The target was the fructose IIA component of a phosphotransferase system from Pediococcus, part of the machinery by which bacteria take up and phosphorylate sugars. Its binding site was largely helical, with flanking loops, and mixed nonpolar side chains with acidic and polar ones.

Target sequence: MNEIKVIVSGHGKFASGIQAALSLLIKVPENWRFIDFTTGMSDQDLHQEFIQALGAAPFEETVFFTDLAGGTPYNVAATLAADATQLQVVAGCNLASLMETMFQTFGNAHQLANALISTSHASIKRFDPNAPISRNADLDDGI

Starting binder, a minibinder of 91 residues: GEAEEARELIRRIAEKYRDNPELQRVLRRNAGDPKFVSMLRKLEEQLEVMKGKPPWQKRIFIRAFTDAARRSFPPEVVRVLTRFARRVLFR

Here is the predicted structure of the unmutated complex.
Amino acid sequence: MNEIKVIVSGHGKFASGIQAALSLLIKVPENWRFIDFTTGMSDQDLHQEFIQALGAAPFEETVFFTDLAGGTPYNVAATLAADATQLQVVAGCNLASLMETMFQTFGNAHQLANALISTSHASIKRFDPNAPISRNADLDDGI
Amino acid sequence: GEAEEARELIRRIAEKYRDNPELQRVLRRNAGDPKFVSMLRKLEEQLEVMKGKPPWQKRIFIRAFTDAARRSFPPEVVRVLTRFARRVLFR
Repeated sequence: MNEIKVIVSGHGKFASGIQAALSLLIKVPENWRFIDFTTGMSDQDLHQEFIQALGAAPFEETVFFTDLAGGTPYNVAATLAADATQLQVVAGCNLASLMETMFQTFGNAHQLANALISTSHASIKRFDPNAPISRNADLDDGI
Repeated sequence: GEAEEARELIRRIAEKYRDNPELQRVLRRNAGDPKFVSMLRKLEEQLEVMKGKPPWQKRIFIRAFTDAARRSFPPEVVRVLTRFARRVLFR
């Protein structure tokens, strides 16, 4: 099965925190990697971590999903992706988009990146005290 | 190849859960759809892990699966697969 790789990376324990949360909720796919950018790491150290996660060239279809646009994980990933269209970089990593896209099938990293963006937008909600409360529909999904 | 692997997956699931007639119907109708086969494989793998989890984790998992399935499949398929997952996890 051709699965798109996912490399989650972020500042401090962001990536390992996402991994821990996912592990409570699903079996995390084996082709997903979680790489923290912690105190004492250089850009070059992170670059080497990304290369190890990518494996041997030519690189497989991969999406880097980072915490912050313009942060070091994003910029290091963008440098790798600049000449490799099979590598895509998305910022704004969140639990909901990963959980939802895990069940979906994509032909390439570009399609997965677009799905991560759209599901991320769809998952951002503000509590509306005036909205009708549905009868346990979310808890009884599958009736 | 891929077609043979898809048929083997469908055959295996159909046999394992032969006591679920609506699942059998959905399997027969969708066996030729690679998107369906891929989602079904992922669902089965997840269900094995989720069986040992507390009820609250099972509910969140089913919600996430249902939301994902709705993006790709008609309501009948989504309903049957969601009910199947609940039956497996909450027996």

The binder met the target mainly through helices 3 and 4, which ran past target residues L24 to K27 and E100 to T105. Each variant was built on the best design so far, called the parent, and every edit refers to a binder position. Nothing was measured, so all structures and binding outcomes described here are computed predictions.

## Variant 1: F65Y/R86M

F65, in helix 4, rested against target F103, while R86, in helix 5, only grazed target L139, D140 and G142. Predicted binding was essentially unaffected by F65Y/R86M, and the parent was kept. Y65 preserved the F103 contact, suggesting room for a hydroxyl there. M86 made no lasting contact.

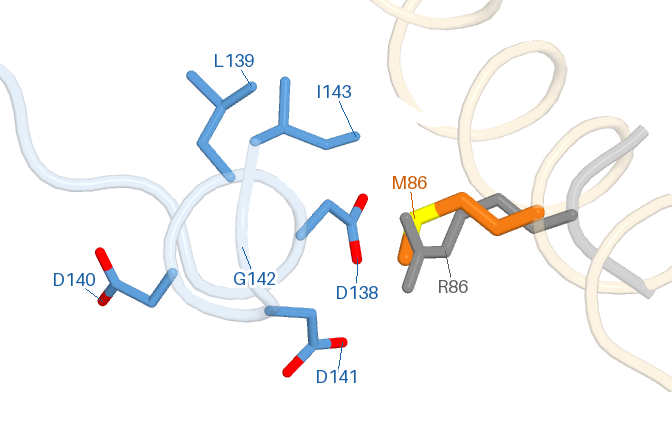
R86M near target residues D138 to I143, with the old side chain in gray, the new one in orange and the target in blue. Each close-up shows one of several predicted models, with close polar atoms joined by dashes; the text counts only contacts that most of the models share.

## Variant 2: F61Y

In helix 4, F61 lay against target I26 and F103. Relative to the parent, F61Y was predicted to bind worse. The tyrosine kept I26 but lost F103. A hydroxyl is costly to bury without a partner, and it probably suited this nonpolar patch poorly.

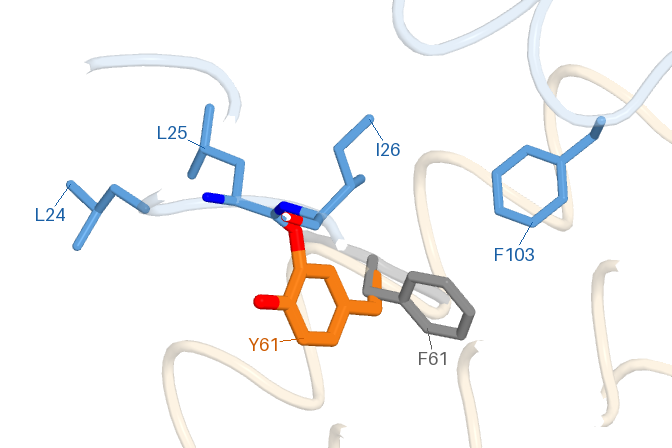
F61Y with target L24, L25, I26 and F103.

## Variant 3: Q46L/R70N

Q46, in helix 3, hydrogen-bonded to the backbone of target K27 and leaned on K27 and M102. R70, in helix 4, had no regular partner. Modelled binding deteriorated after Q46L/R70N. L46 settled against target M102 and F103, the pose shifted, and binder M50 met target L25, while N70 stayed free. Leucine cannot replace the amide's hydrogen bond, the likeliest source of the loss.

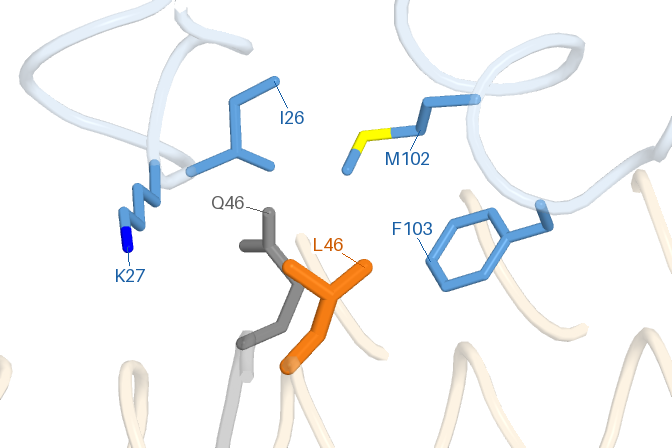
Q46L with target I26, K27, M102 and F103.

## Variant 4: Q46Y

The same glutamine, with its bond to the target K27 backbone, was now replaced alone. The sequence containing Q46Y was expected to bind more loosely. Like leucine, tyrosine traded K27 for target M102 and F103, and the binder moved. Nonpolar contact apparently could not repay the loss of a polar anchor.

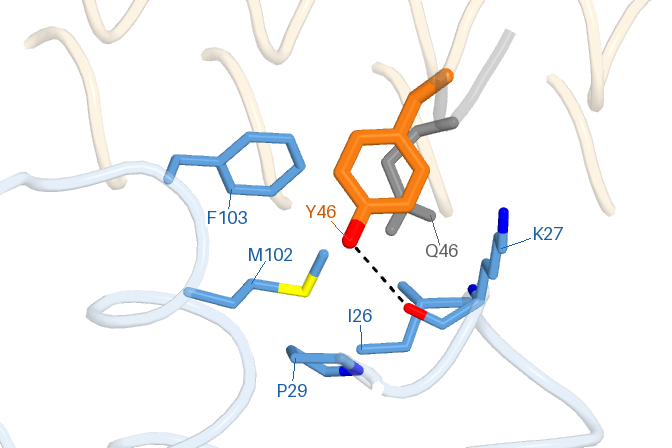
Q46Y with target I26, K27, P29, M102 and F103.

## Variant 5: A68L

The small A68 of helix 4 sat against target E100 and F103. Carrying A68L, the binder was predicted to attach about as firmly, so the parent stood. Leucine also reached target M99, and in a shifted pose binder S38 bonded to the target T105 backbone and binder T66 touched target L139. The larger side chain seemed to be accommodated by movement, without net gain.

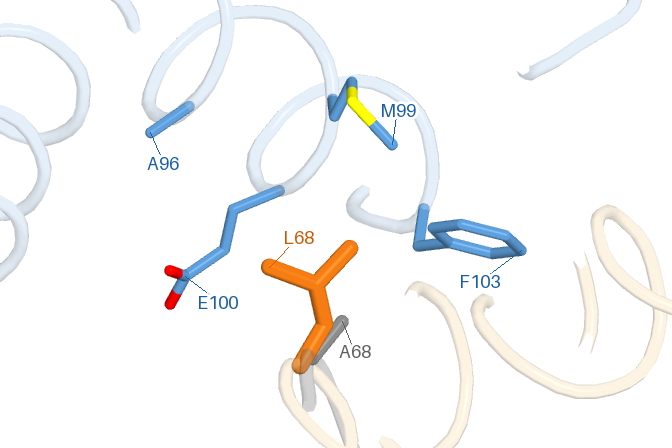
A68L with target A96, M99, E100 and F103, the old binder laid onto the new pose.

## Variant 6: M50L

M50, in helix 3, brushed target L25 and I26. In the calculations, M50L left binding about unchanged and was not retained. Leucine still skimmed L25, as might be expected when one nonpolar side chain replaces another at a loose contact.

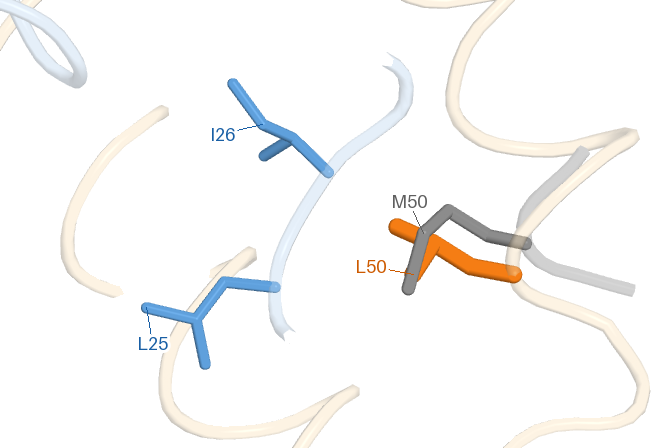
M50L beside target L25 and I26.

## Variant 7: M50D/R79Q

This variant altered the same lightly engaged methionine along with R79, a helix 5 residue without a steady partner. Predicted binding was diminished by M50D/R79Q. D50 made no lasting contact, and Q79 only grazed target D138. The pose shifted, giving binder K42 contact with target M102 and binder Q46 a bond to the target L25 backbone. However, the hydrogen bonds from binder S38 and K42 to target T105, M102 and Q104 were lost. A carboxylate beside nonpolar residues was a plausible cause, although it was not tested alone.

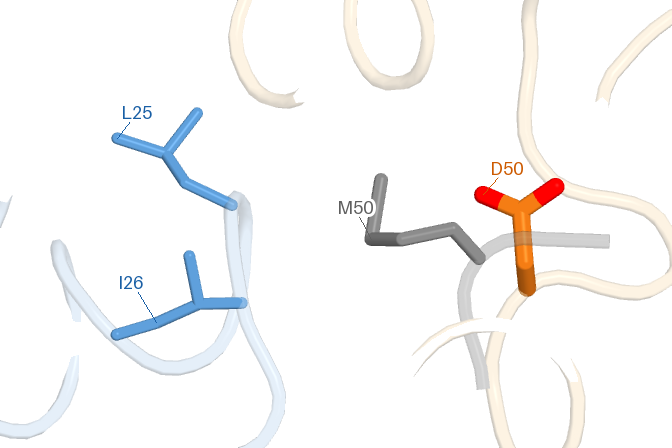
M50D beside target L25 and I26.

## Variant 8: M39N/D67K/A68F

M39, in helix 3, lightly touched target F103. In helix 4, D67 did the same to target E100, and A68 lay against both. Compared with the parent, M39N/D67K/A68F was predicted to bind worse. N39 remained marginal, K67 found no partner, and F68 contacted target F103 and Q104 but left E100. The ring may have been too bulky, though the three effects could not be separated.

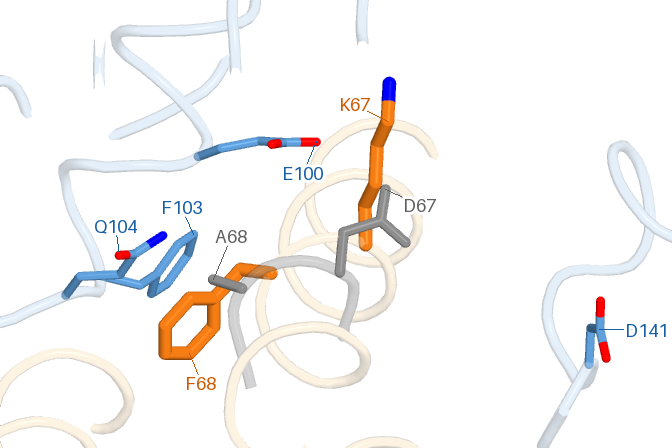
A68F and D67K with target E100, F103, Q104 and D141.

## Variant 9: A64Q/A68K

These alanines lay a turn apart in helix 4, A64 just reaching target M99 and F103, and A68 resting on E100 and F103. Computed binding deteriorated sharply after A64Q/A68K. The binder could not be placed with confidence, so no new contacts could be read. Two long polar side chains probably fitted badly where the helix approached a nonpolar surface.

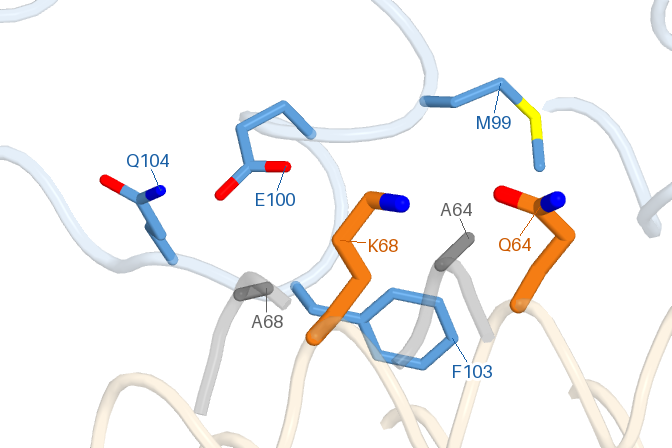
A68K and A64Q with target M99, E100, F103 and Q104.

## Variant 10: F65L/R70L/R86K

Binder F65 contacted target F103, R70 was unengaged, and R86 skirted the target around D140. The sequence containing F65L/R70L/R86K bound with similar predicted tightness and was set aside. L65 kept F103, suggesting that a ring was dispensable. In a shifted pose, binder L70 and T66 met target L139, while K86 bonded to the target D140 backbone and touched D141. These peripheral additions brought no evident benefit.

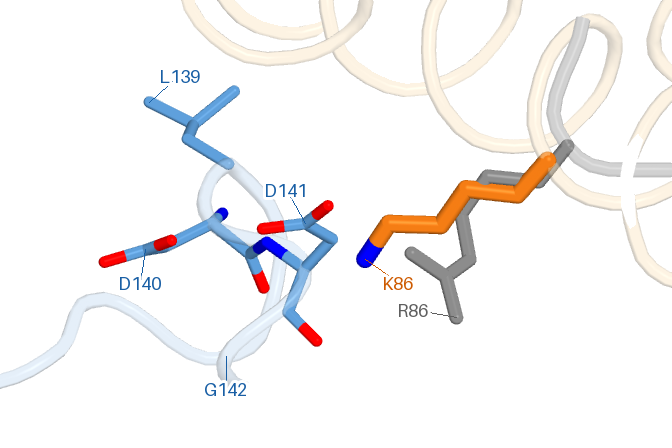
R86K with target L139, D140, D141 and G142.

## Variant 11: Q46N/D67R

Binder Q46 held the target K27 backbone and touched K27 and M102, whereas D67 sat at the fringe of target E100, acid beside acid. With Q46N/D67R, the binder was expected to attach more firmly, and this variant became the parent. The shorter N46 kept the hydrogen bond while giving up the other contacts. R67 formed a salt bridge with E100, despite the like charge of target K125 nearby. Replacing repulsion with attraction may have helped, but neither edit was isolated.

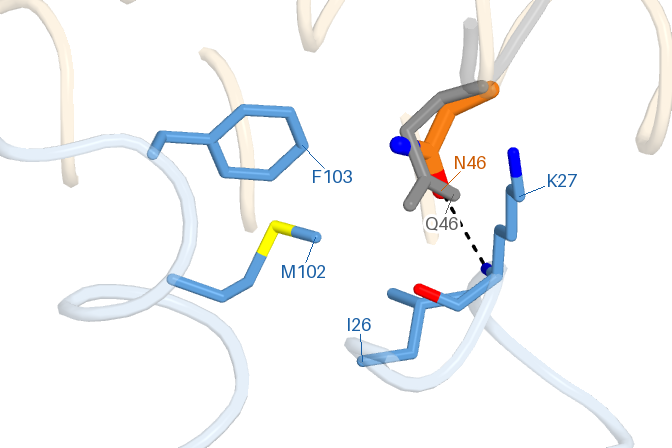
Q46N with target I26, K27, M102 and F103.

## Variant 12: E2D/R41F/R67Q

In the new parent, E2 of helix 1 bonded to the backbone of target M1, R41 of helix 3 grazed M1, and R67 paired with target E100. E2D/R41F/R67Q was predicted to leave binding much the same, and the parent remained. D2 and Q67 barely reached their former partners, and F41 had none. The R67 salt bridge thus looked dispensable, and the previous gain may have owed more to removing the aspartate or to N46.

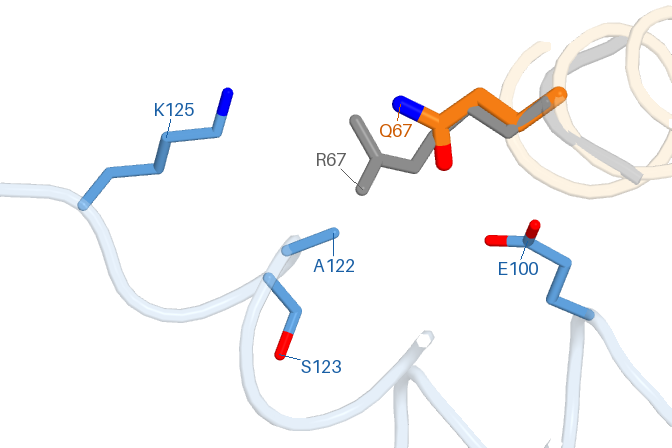
R67Q with target E100, A122, S123 and K125.

## Variant 13: R25E

Binder R25, in helix 2, had no sustained contact with the target. Modelled binding was little affected by R25E, which was not adopted. The glutamate was equally unengaged, so the charge reversal was presumably too distant to matter.

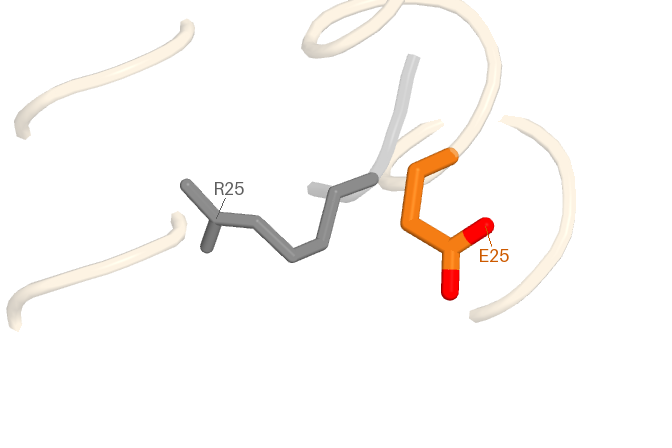
R25E, with no target residue close enough to be drawn.

## Variant 14: K53R

K53, in the loop between helices 3 and 4, just reached target S23. Relative to the parent, K53R was predicted to bind better and was carried forward. Arginine hydrogen-bonded to the backbones of target S23 and L24, and binder N46, M50 and R59 gained contacts with target K27, L25 and D141, respectively. The charge was unchanged, so the benefit probably came from the guanidinium group, whose reach and several donors can serve neighboring carbonyls.

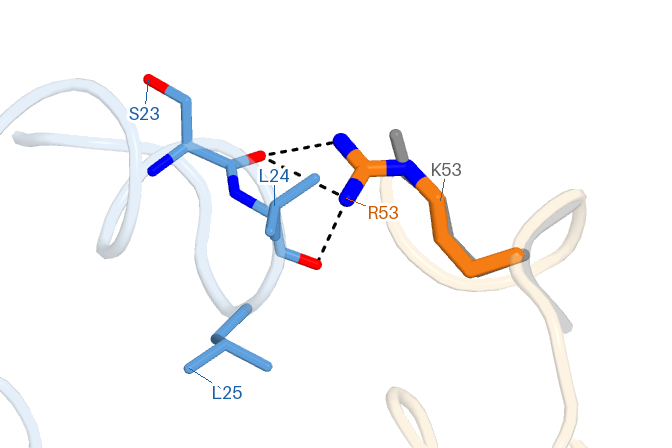
K53R with target S23, L24 and L25.

## Variant 15: N46F/R59K/R71Q

Binder N46 bonded to the target K27 backbone and touched K27 and F103. In helix 4, R59 lay on target D141, while R71 formed a salt bridge with target E100 and contacted Q104 and T119. Predicted binding deteriorated severely after N46F/R59K/R71Q. F46 went to target M102 and F103, as leucine and tyrosine had. K59 only skimmed target G142 and I143, and Q71 scarcely reached E100 and Q104. Binder K42 also lost its salt bridge to target E3, and M50 its contact with L25. Removing the polar anchors at 46 and 71 together likely explained the size of the fall.

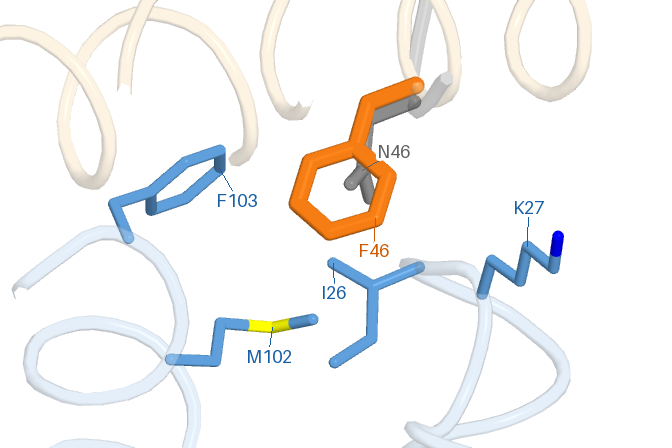
N46F with target I26, K27, M102 and F103.

## Variant 16: E8R

E8, in helix 1, lay away from the interface. The sequence containing E8R was expected to bind about as tightly and was not kept. R8 found no partner either. Binder R59 let go of target D141, suggesting that this contact contributed little.

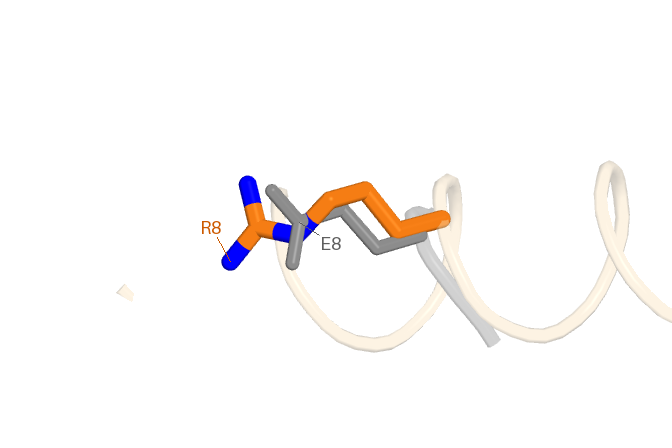
E8R, with no target residue within drawing range.

## Variant 17: R53N/F65Y

Binder R53 held the backbones of target S23 and L24, and F65 rested on target F103. Carrying R53N/F65Y, the binder was predicted to attach less firmly. N53 only brushed L24, while Y65 kept F103. Binder I60 and R63 picked up target M99 and I143, but N46 no longer lay against K27. Since F65Y had seemed harmless in variant 1, the likelier cause was an asparagine too short to make the backbone bonds.

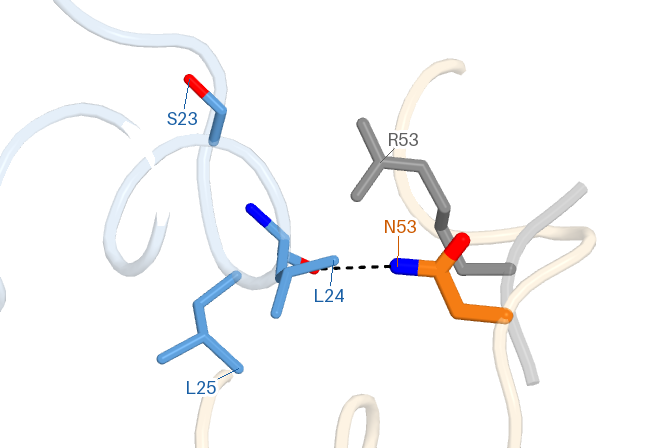
R53N with target S23, L24 and L25.

## Variant 18: R18P/E22D

Neither R18, in a binder loop, nor E22, in helix 2, engaged the target. In the computed comparison, R18P/E22D left binding about level, and the parent stayed. Both new residues remained out of contact. Binder R59 again parted from target D141 at no apparent cost.

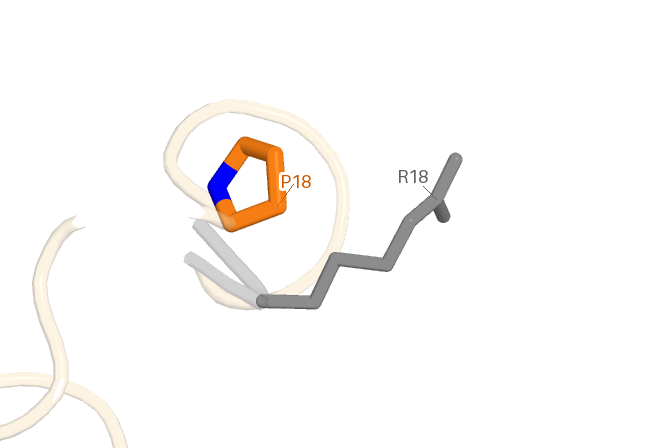
R18P, with no target residue near enough to show.

## Variant 19: S38D/F61L/P75R

S38, in helix 3, hydrogen-bonded to target T105, F61 lay against target F103, and P75, in helix 5, had no partner. Predicted binding was enhanced by S38D/F61L/P75R, and all three edits were retained. D38 kept the T105 bond and added contact with target M1, L61 preserved nonpolar contact with F103, and R75 stayed free. Binder N46 and Q57 stopped resting on target K27 and L24, and R53 lost its bond to S23. The contacts did not clearly explain the gain, and no single edit could be credited.

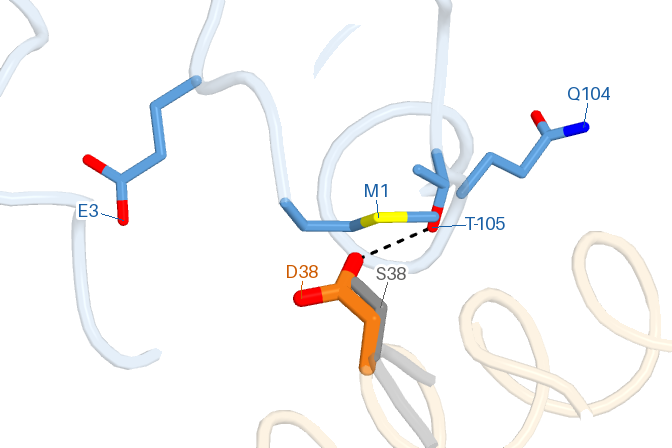
S38D with target M1, E3, Q104 and T105.

## What the target asks of a binder

Variant 19 was the best design overall. It combined S38D, Q46N, K53R, F61L, D67R and P75R, had a confidently modelled interface, and was predicted to bind far better than the start.

Final sequence: GEAEEARELIRRIAEKYRDNPELQRVLRRNAGDPKFVDMLRKLEENLEVMKGRPPWQKRILIRAFTRAARRSFPREVVRVLTRFARRVLFR

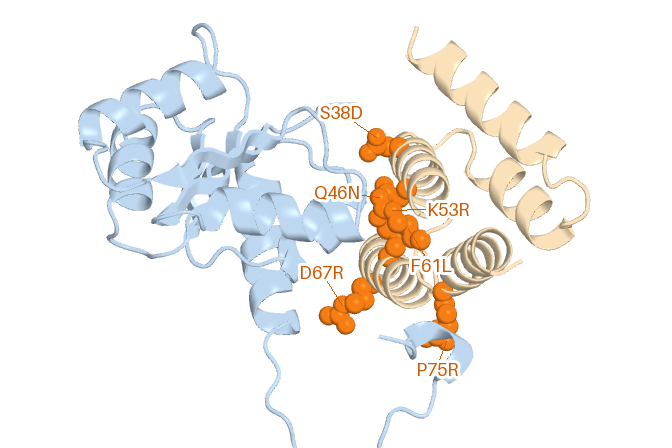
The final complex, with the target in pale blue, the binder in pale orange and the side chains that differ from the start as orange spheres.

The predictions favored a nonpolar core over target L25, M99 and F103, supplied by binder M50, W56, I60, L61, A64, F65 and A68. Leucine or phenylalanine served at 61, position 65 also accepted tyrosine, and alanine sufficed at 64 and 68.

Around that core, they favored hydrogen bonds to the target backbone: an amide at binder position 46 for K27, arginine at 53 for L24, and the lysine at 42, never edited, for M102 and Q104. Serine or aspartate at 38 engaged target T105. Arginines at 67 and 71 complemented target E100, although the one at 67 appeared replaceable, and binder E45 paired with target K27.

The predictions disfavored tyrosine at 61 and large nonpolar or aromatic residues at 46. Less certainly, because other edits accompanied them, they argued against an acid at 50, a short side chain at 53, long polar residues at 64 and 68, phenylalanine at 68 and loss of the arginine at 71. Edits to the unengaged positions tried in helices 1 and 2, and added contacts near target L139 to D141, brought no clear predicted gain.